Designing a minibinder against a Rhodobacterales ABC-type transport auxiliary lipoprotein

The binder covered a patch of strands and neighbouring loops, with a hydrophobic centre and charged edges, on an ABC-type transport auxiliary lipoprotein component domain-containing protein from Rhodobacterales. All structures and outcomes here are predictions from modelling, and none was checked by experiment.

Target sequence, possibly a single domain: MKPIAALLIATALWGCAGDPARVVVAPETSTMTVRTTARSVEIKEVSLPAYAKEDKIALQNADGSVTSLEDSIWADEPERAMTNALVRNLTAITGRQIAASPWPLRGFPDAELSVRVEQMLVQAGAGLLLTGQYAVGFESGAGQIKPFSITVPVSATDQNGVAQAHDAAWRQLAERIAKDL

Starting binder, 63 residues: MSKNIFSKEELELMLEAVQAEEDAYDEYTKEQGDYSSESFEEYFYVSQQFISIKFKLMRMKNQ

Here is the predicted structure of the unmutated complex.
């Protein structure tokens, strides 16, 4: 009996994994309205920690280890997706000209927003944790840095529940940021 | 108000150079993976300098 047949069977089984589901950060936006001093805001691409900027969706297990949601990937690069979530939400909240870098209009925006995420994790049996800092710099030279810590419930540890939780967390972050624009 | 000594073309090139350096700085700090508040405060201080420079150059260009 040749061992080649056993090897081919093993490799065939390994190669039969299906395509992962593609997870989209949902388009539902904030209904909050905030007046802002800045009439235009450029959003630098959001900075995510290494485990969160991969195409796989990070989960934290009860033992503290970080793994990935099975059979699922982000539909877009997560840093771009979360930047776009901020653009959509801040536009809806402020009614101002909000755009991701590079700035698409003539001249410069009144303000620049930077967001650096420390943690973005779905925690088993709890929720999505979103922590970090944001900074707003104005053309006047004024500005501020604020930390954030947001926890939102995850209805189910599946593609839809995870997507909804990320959407809610980034909407809440946009609502906080809008008050400082 | 004093006249600026640079042409519009020179100011455009200066703005492009400052923007390129700011973009490189943003990428550099992102790639370092240091998420401490001290690191972010330093990043913000430098970022404000880039914002100030670009604003001054744009104002000169529009004179």
């Amino acid at each position: 009996m040749k061992p080649i047949a056993a090897l081919l069977i093993a490799t065939a089984l390994w190669g039969c994994a299906g395509d992962p589901a593609r997870v989209v950060v949902a388009p539902e936006t904030s209904t909050m309205t905030v007046r802002t001093t800045a009439r235009s805001v450029e959003i630098k691409e959001v900075s995510l920690p290494a485990y969160a900027k991969e195409d796989k969706i990070a989960l934290q297990n009860a033992d503290g280890s970080v793994t990935s949601l099975e059979d699922s990937i982000w539909a877009d690069e997560p840093e771009r997706a979360m930047t776009n979530a901020l653009v959509r939400n801040l536009t809806a909240i402020t009614g101002r000209q909000i755009a991701a870098s590079p700035w698409p209009l003539r001249g410069f925006p009144d303000a620049e927003l930077s967001v650096r995420v420390e943690q973005m994790l779905v925690q088993a049996g709890a929720g999505l944790l979103l922590t970090g800092q944001y900074a707003v710099g104005f053309e006047s030279g004024a500005g501020q840095i604020k930390p954030f810590s947001i926890t939102v419930p995850v209805s189910a540890t599946d593609q839809n529940g995870v997507a909804q939780a990320h959407d809610a967390a980034w909407r809440q972050l946009a609502e906080r940021i809008a008050k400082d624009l | 108000m004093s006249k600026n000594i640079f042409s519009k073309e020179e100011l455009e090139l200066m703005l492009e150079a400052v923007q390129a350096e700011e973009d490189a700085y943003d990428e550099y700090t992102k790639e370092q993976g240091d998420y401490s508040s001290e690191s972010f405060e330093e990043y913000f201080y430098v970022s404000q300098q880039f914002i100030s420079i670009k604003f001054k150059l744009m104002r000169m260009k529009n004179q």

The binder met the target with two helices and their connecting loop. Each round introduced mutations into the template, the best design up to that point, and was compared with it.

Round 1. Q19L in helix 1 and Y43F in helix 2 left predicted binding about the same. Leu19 rested against target Phe108, which the glutamine had only grazed. Phe43 stayed against target Ser114 but lacked the hydroxyl that had hydrogen-bonded to it. The effects may have cancelled or both been small, and the template was unchanged.

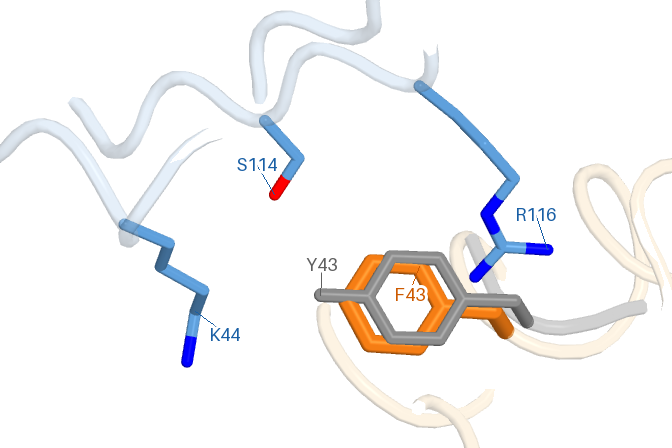
Y43F near target Lys44, Ser114 and Arg116, with the old side chain gray, the new one orange and target residues blue. Throughout, dashed lines are the polar contacts of just the one model drawn; the text counts only contacts that most of the models share.

Round 2. F40Q, in helix 2, made little difference to predicted binding and was not adopted. Phe40 had lain across target Ser114, Arg116, Gln133, Tyr134, Ala135 and Ile145, whereas glutamine only brushed the edge of that patch. New contacts from binder Thr29 and Tyr43 to target Arg116, and from binder Phe44 to target Ser114, may have compensated.

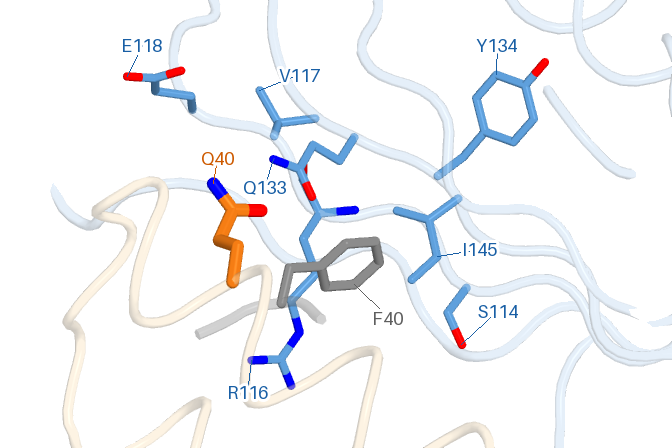
F40Q with target Ser114, Arg116, Glu118, Gln133 and Ile145.

Round 3. K54W, in helix 2, gave a predicted loss and was discarded. Lys54 had lain against target Phe108 and formed a salt bridge with target Glu112, despite nearby target Lys44. The variant could not be placed reliably, so the cause was uncertain, though tryptophan removes the charge and adds rigid bulk.

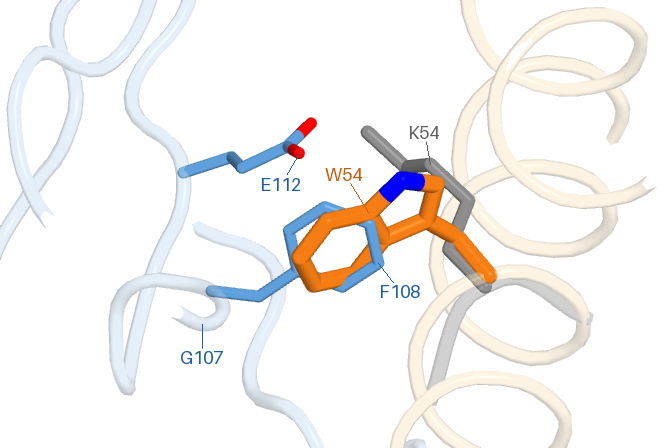
K54W overlaid on the template's pose, with target Gly107, Phe108 and Glu112.

Round 4. With E22K in helix 1, the binder was predicted to bind more tightly, and this became the template. Glu22 had paired with target Lys44 while sitting near the like-charged target Glu112. Lysine reversed the arrangement, bridging to Glu112 and sitting near Lys44. Since binder Asp26 already offered Lys44 a partner, the positive charge may have balanced this patch better.

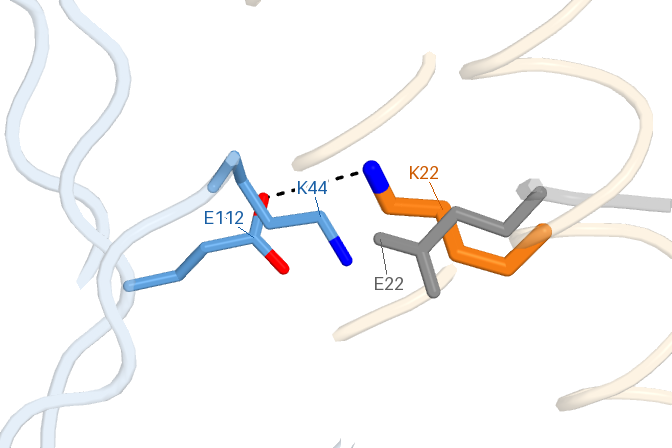
E22K with target Lys44 and Glu112.

Round 5. Y35T in the loop and F40W in helix 2 produced a predicted loss and were dropped. Tyr35 had covered target Ser47, Leu48, Pro49 and Arg116 and hydrogen-bonded to the Leu48 backbone, while Phe40 had covered the strands. The variant had no dependable pose, and neither mutation could be blamed individually.

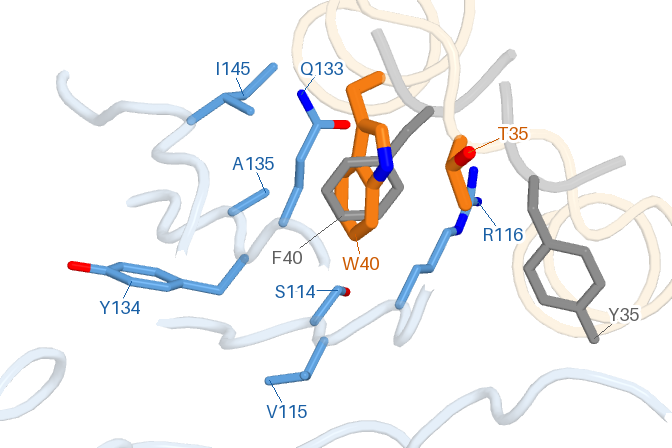
F40W and Y35T, with target Ser114, Arg116, Gln133, Ala135 and Ile145.

Round 6. The helix 2 pair S37N and I51V was predicted to bind more weakly, so the template stayed. Ser37 had hardly reached target Gln133, and Ile51 had sat against target Glu112, Gly137 and Glu139. With the variant's placement uncertain, the contacts offered no explanation.

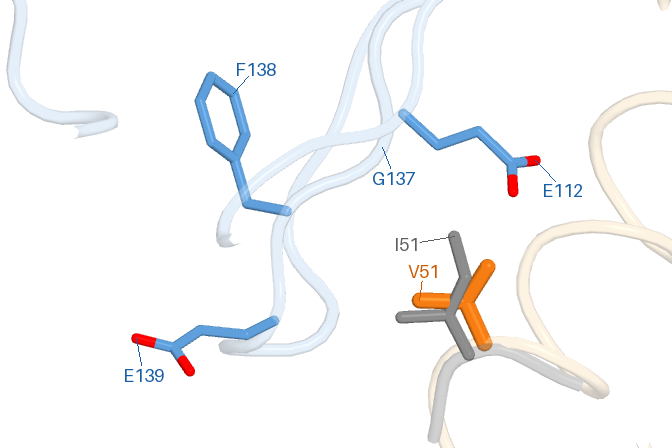
I51V with target Glu112, Gly137, Phe138 and Glu139.

Round 7. K54R, in helix 2, brought a predicted gain and was carried forward. In this template Lys54 contacted only target Phe108, and arginine did likewise. Its flat, charged guanidinium group may suit an aromatic neighbour better. The benefit could also have been indirect, as binder Phe44 regained contact with target Val136 and Gly137, and binder Ser47 hydrogen-bonded to target Glu112.

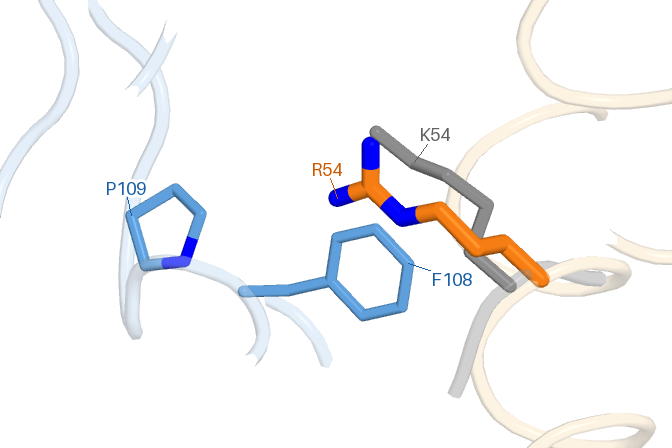
K54R with target Phe108 and Pro109.

Round 8. F40L and F55Y, both in helix 2, caused a large predicted loss and were set aside. Leu40 kept target Arg116 and Gln133 but no longer reached Ser114, Tyr134, Ala135 or Ile145. Tyr55 kept the phenylalanine's contact with target Glu139 and added Ser140. Reduced coverage at position 40 was a possible cause, although glutamine had been tolerated there in an earlier template.

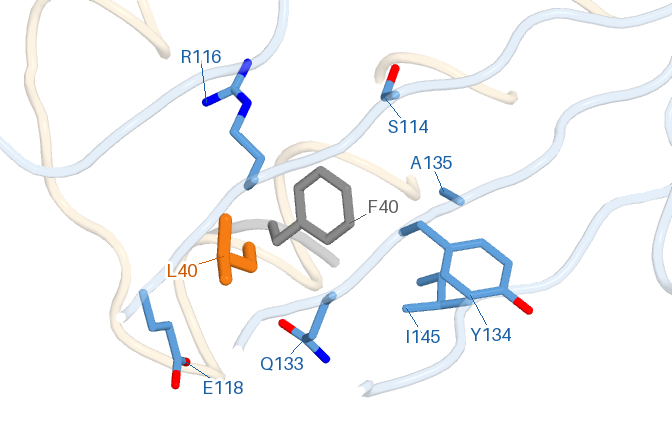
F40L with target Ser114, Arg116, Gln133, Ala135 and Ile145.

Round 9. S37Y with F40Q, both in helix 2, was predicted to bind much more weakly and was rejected. Ser37 had only skimmed target Glu118 and Gln133, next to the patch under Phe40, and no reliable pose emerged for the variant. Because F40Q alone had been neutral, the bulky tyrosine, the combination or the updated template may have been responsible.

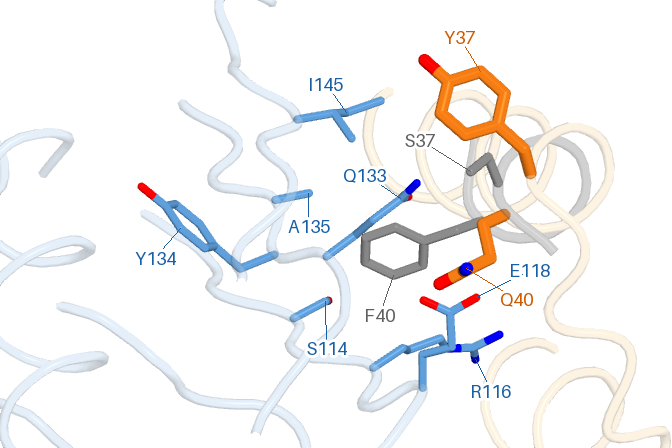
F40Q and S37Y, with target Arg116, Glu118, Gln133 and Ile145.

Round 10. M58Q, late in helix 2, left predicted binding essentially unchanged and was not kept. Glutamine leaned on target Phe108 as methionine had, suggesting that this position could accept a polar side chain of similar length.

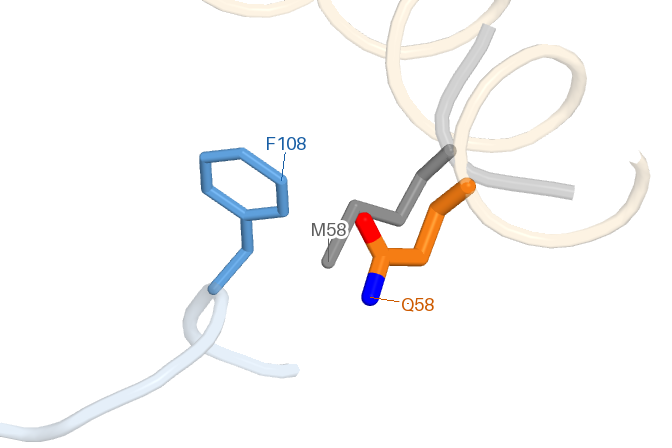
M58Q with target Phe108.

Round 11. F40G and F55V, in helix 2, led to a large predicted loss, and the template was retained. Val55 still touched target Glu139, but Gly40 made no lasting target contact, and binder Tyr35 lost its hold on target Leu48. Glycine probably left the strand patch uncovered and may have loosened the helix, though its effect was not isolated.

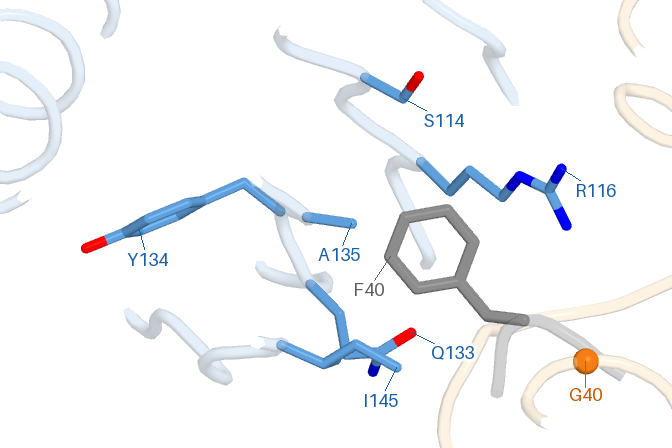
F40G with target Ser114, Arg116, Gln133, Tyr134, Ala135 and Ile145.

Round 12. L15I in helix 1 and Y35N in the loop yielded a large predicted gain and formed the next template. Ile15 lay against target Phe108 as leucine had. Asn35 gave up the tyrosine's contacts with target Leu48 and Pro49 but stayed against Arg116, hydrogen-bonding to target Ser47 and to the backbones of Ser47 and Val117. Binder Thr29 also gained a hydrogen bond to Arg116. A short amide can both donate and accept hydrogen bonds, which plausibly suited the exposed backbone here, but neither mutation was tested alone.

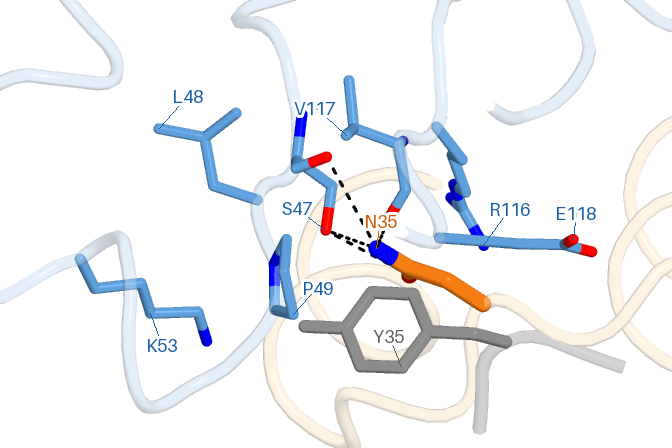
Y35N with target Ser47, Leu48, Pro49, Arg116 and Val117.

Round 13. With I51V and R59K in helix 2, the design was predicted to bind more tightly, and both were kept. Val51 retained target Glu139 and exchanged Glu112 for Gly141, while neither residue at 59 made a persistent contact. Binder Asp26, Ser37 and Tyr43 added contacts with target Arg116, Gln133 and Ser114, respectively, hinting at a subtle resettling. I51V had also been part of the predicted loss in round 6, so valine was not clearly beneficial in itself.

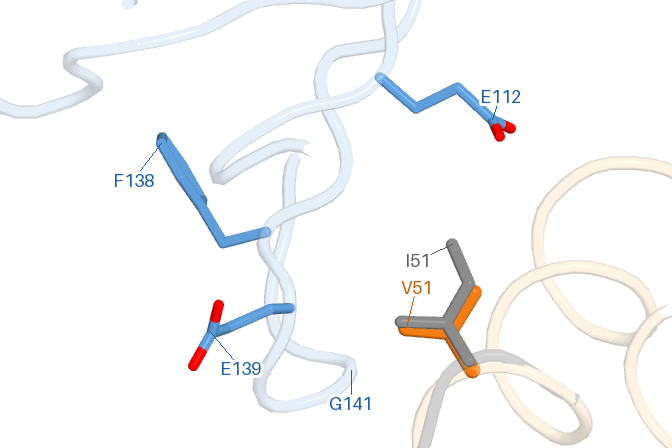
I51V with target Glu112, Phe138, Glu139 and Gly141.

Round 14. F40H and S47N, in helix 2, resulted in a large predicted loss and went no further. Binder Ser47 had only grazed target Glu112, whereas Phe40 had spanned the strand patch. Histidine is a smaller, more polar ring, but without a trustworthy pose the cause stayed unresolved.

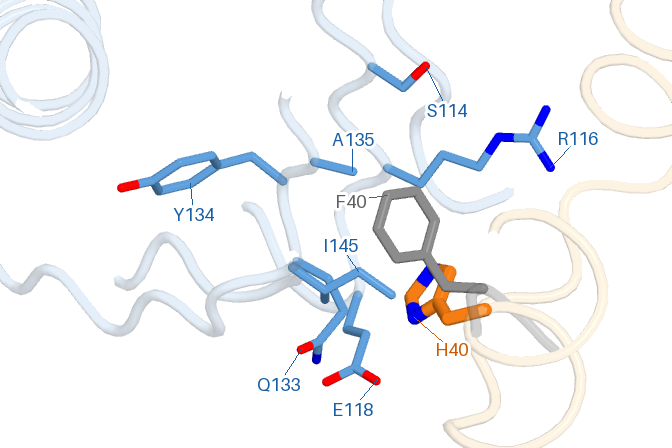
F40H overlaid on the template's pose, with target Ser114, Arg116, Gln133 and Ile145.

Round 15. F40E alone, in helix 2, was predicted to bind much more weakly and was discarded. No convincing pose replaced the one in which Phe40 covered target Tyr134, Ala135 and Ile145. A carboxylate would probably be costly to bury there and could be repelled by target Glu118, which might explain why uncharged glutamine had fared better in round 2.

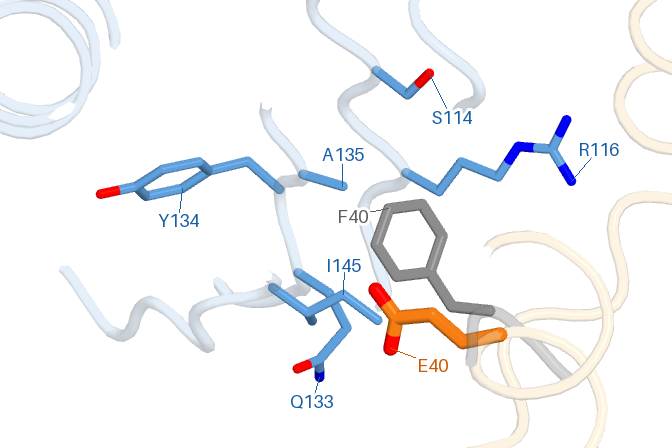
F40E overlaid on the template's pose, with target Ser114, Arg116, Ala135 and Ile145.

Round 16. F44Y, in helix 2, gave a large predicted loss and was not adopted. Phe44 had nestled against target Ala135, Val136, Gly137, Gly143, Gln144 and Ile145. The variant's pose was uncertain, but since only a hydroxyl had been added, this site probably lacked room or a hydrogen-bond partner for it.

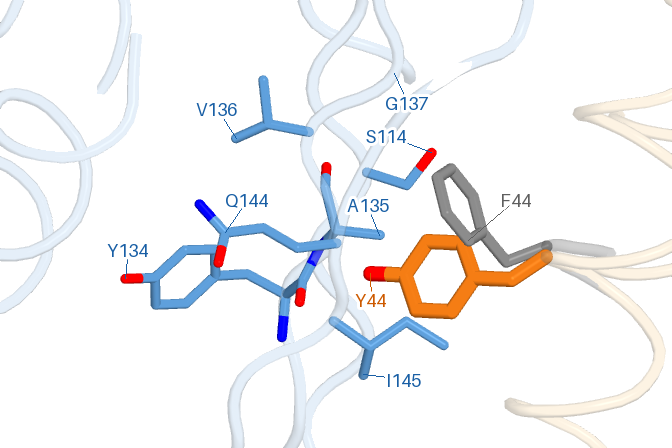
F44Y overlaid on the template's pose, with target Ala135, Val136, Gly137, Gln144 and Ile145.

Round 17. Q19K in helix 1 and F40R in helix 2 showed a predicted loss, leaving the template in place. Lys19 lost the glutamine's contact with target Phe108, and the binder adopted a different pose. Arg40 left the strand patch, hydrogen-bonding to the backbone of target Trp103 and resting on Pro104 and Leu105. A positive charge beside target Arg116 may have disfavoured the original placement, though the mutations were not separated.

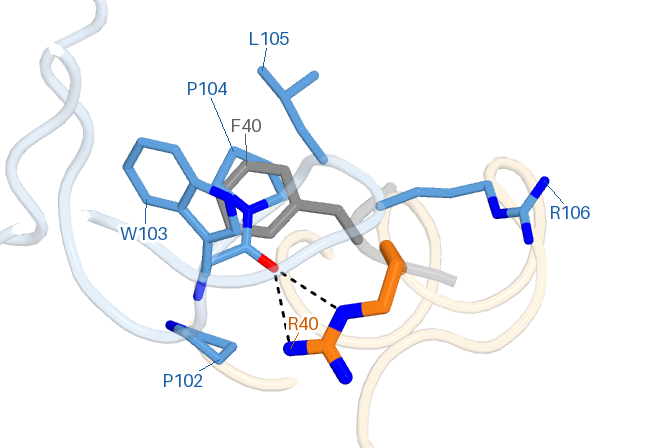
F40R with the earlier binder overlaid on the new pose, near target Trp103, Pro104 and Leu105.

The best design overall came from round 13 and carried L15I, E22K, Y35N, I51V, K54R and R59K. It was predicted to bind much more tightly than the starting binder, with a confidently modelled interface.

Final sequence: MSKNIFSKEELELMIEAVQAEKDAYDEYTKEQGDNSSESFEEYFYVSQQFVSIRFKLMKMKNQ

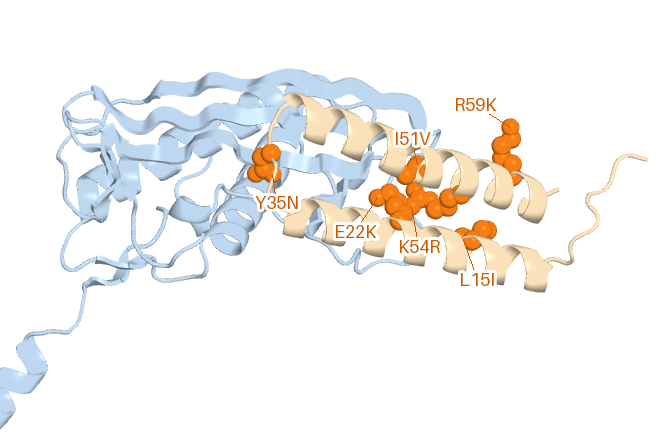
The final complex, with the target pale blue, the binder pale orange and side chains that differ from the start as orange spheres.

The predictions favoured a core of binder Phe40 and Phe44 lying over the target strands around Ala135 and Ile145. Tyrosine at 44 and glutamate at 40 each caused a large predicted loss and are best avoided. No replacement for Phe40 appeared in an improved design, although glutamine was tolerated in the starting binder.

Around that core, the predictions favoured matched polar groups. Binder Lys22 paired with target Glu112, Asp23 and Asp26 with target Lys44, and Lys30 with target Glu45 and Glu79. The preferred loop, obtained together with Ile15, had a short amide at 35 hydrogen-bonding to target Ser47 and Val117. Both replacements of binder Ser37 occurred in paired mutations with predicted losses, so a small residue remained the safer choice.

Target Phe108 anchored the far end, contacted by binder Ile15, Gln19, Arg54 and Met58, while binder Val51 and Phe55 covered the Glu139 loop. Position 58 accepted glutamine, but at 54 the predictions favoured a long, positive side chain, preferring arginine to lysine and disfavouring tryptophan.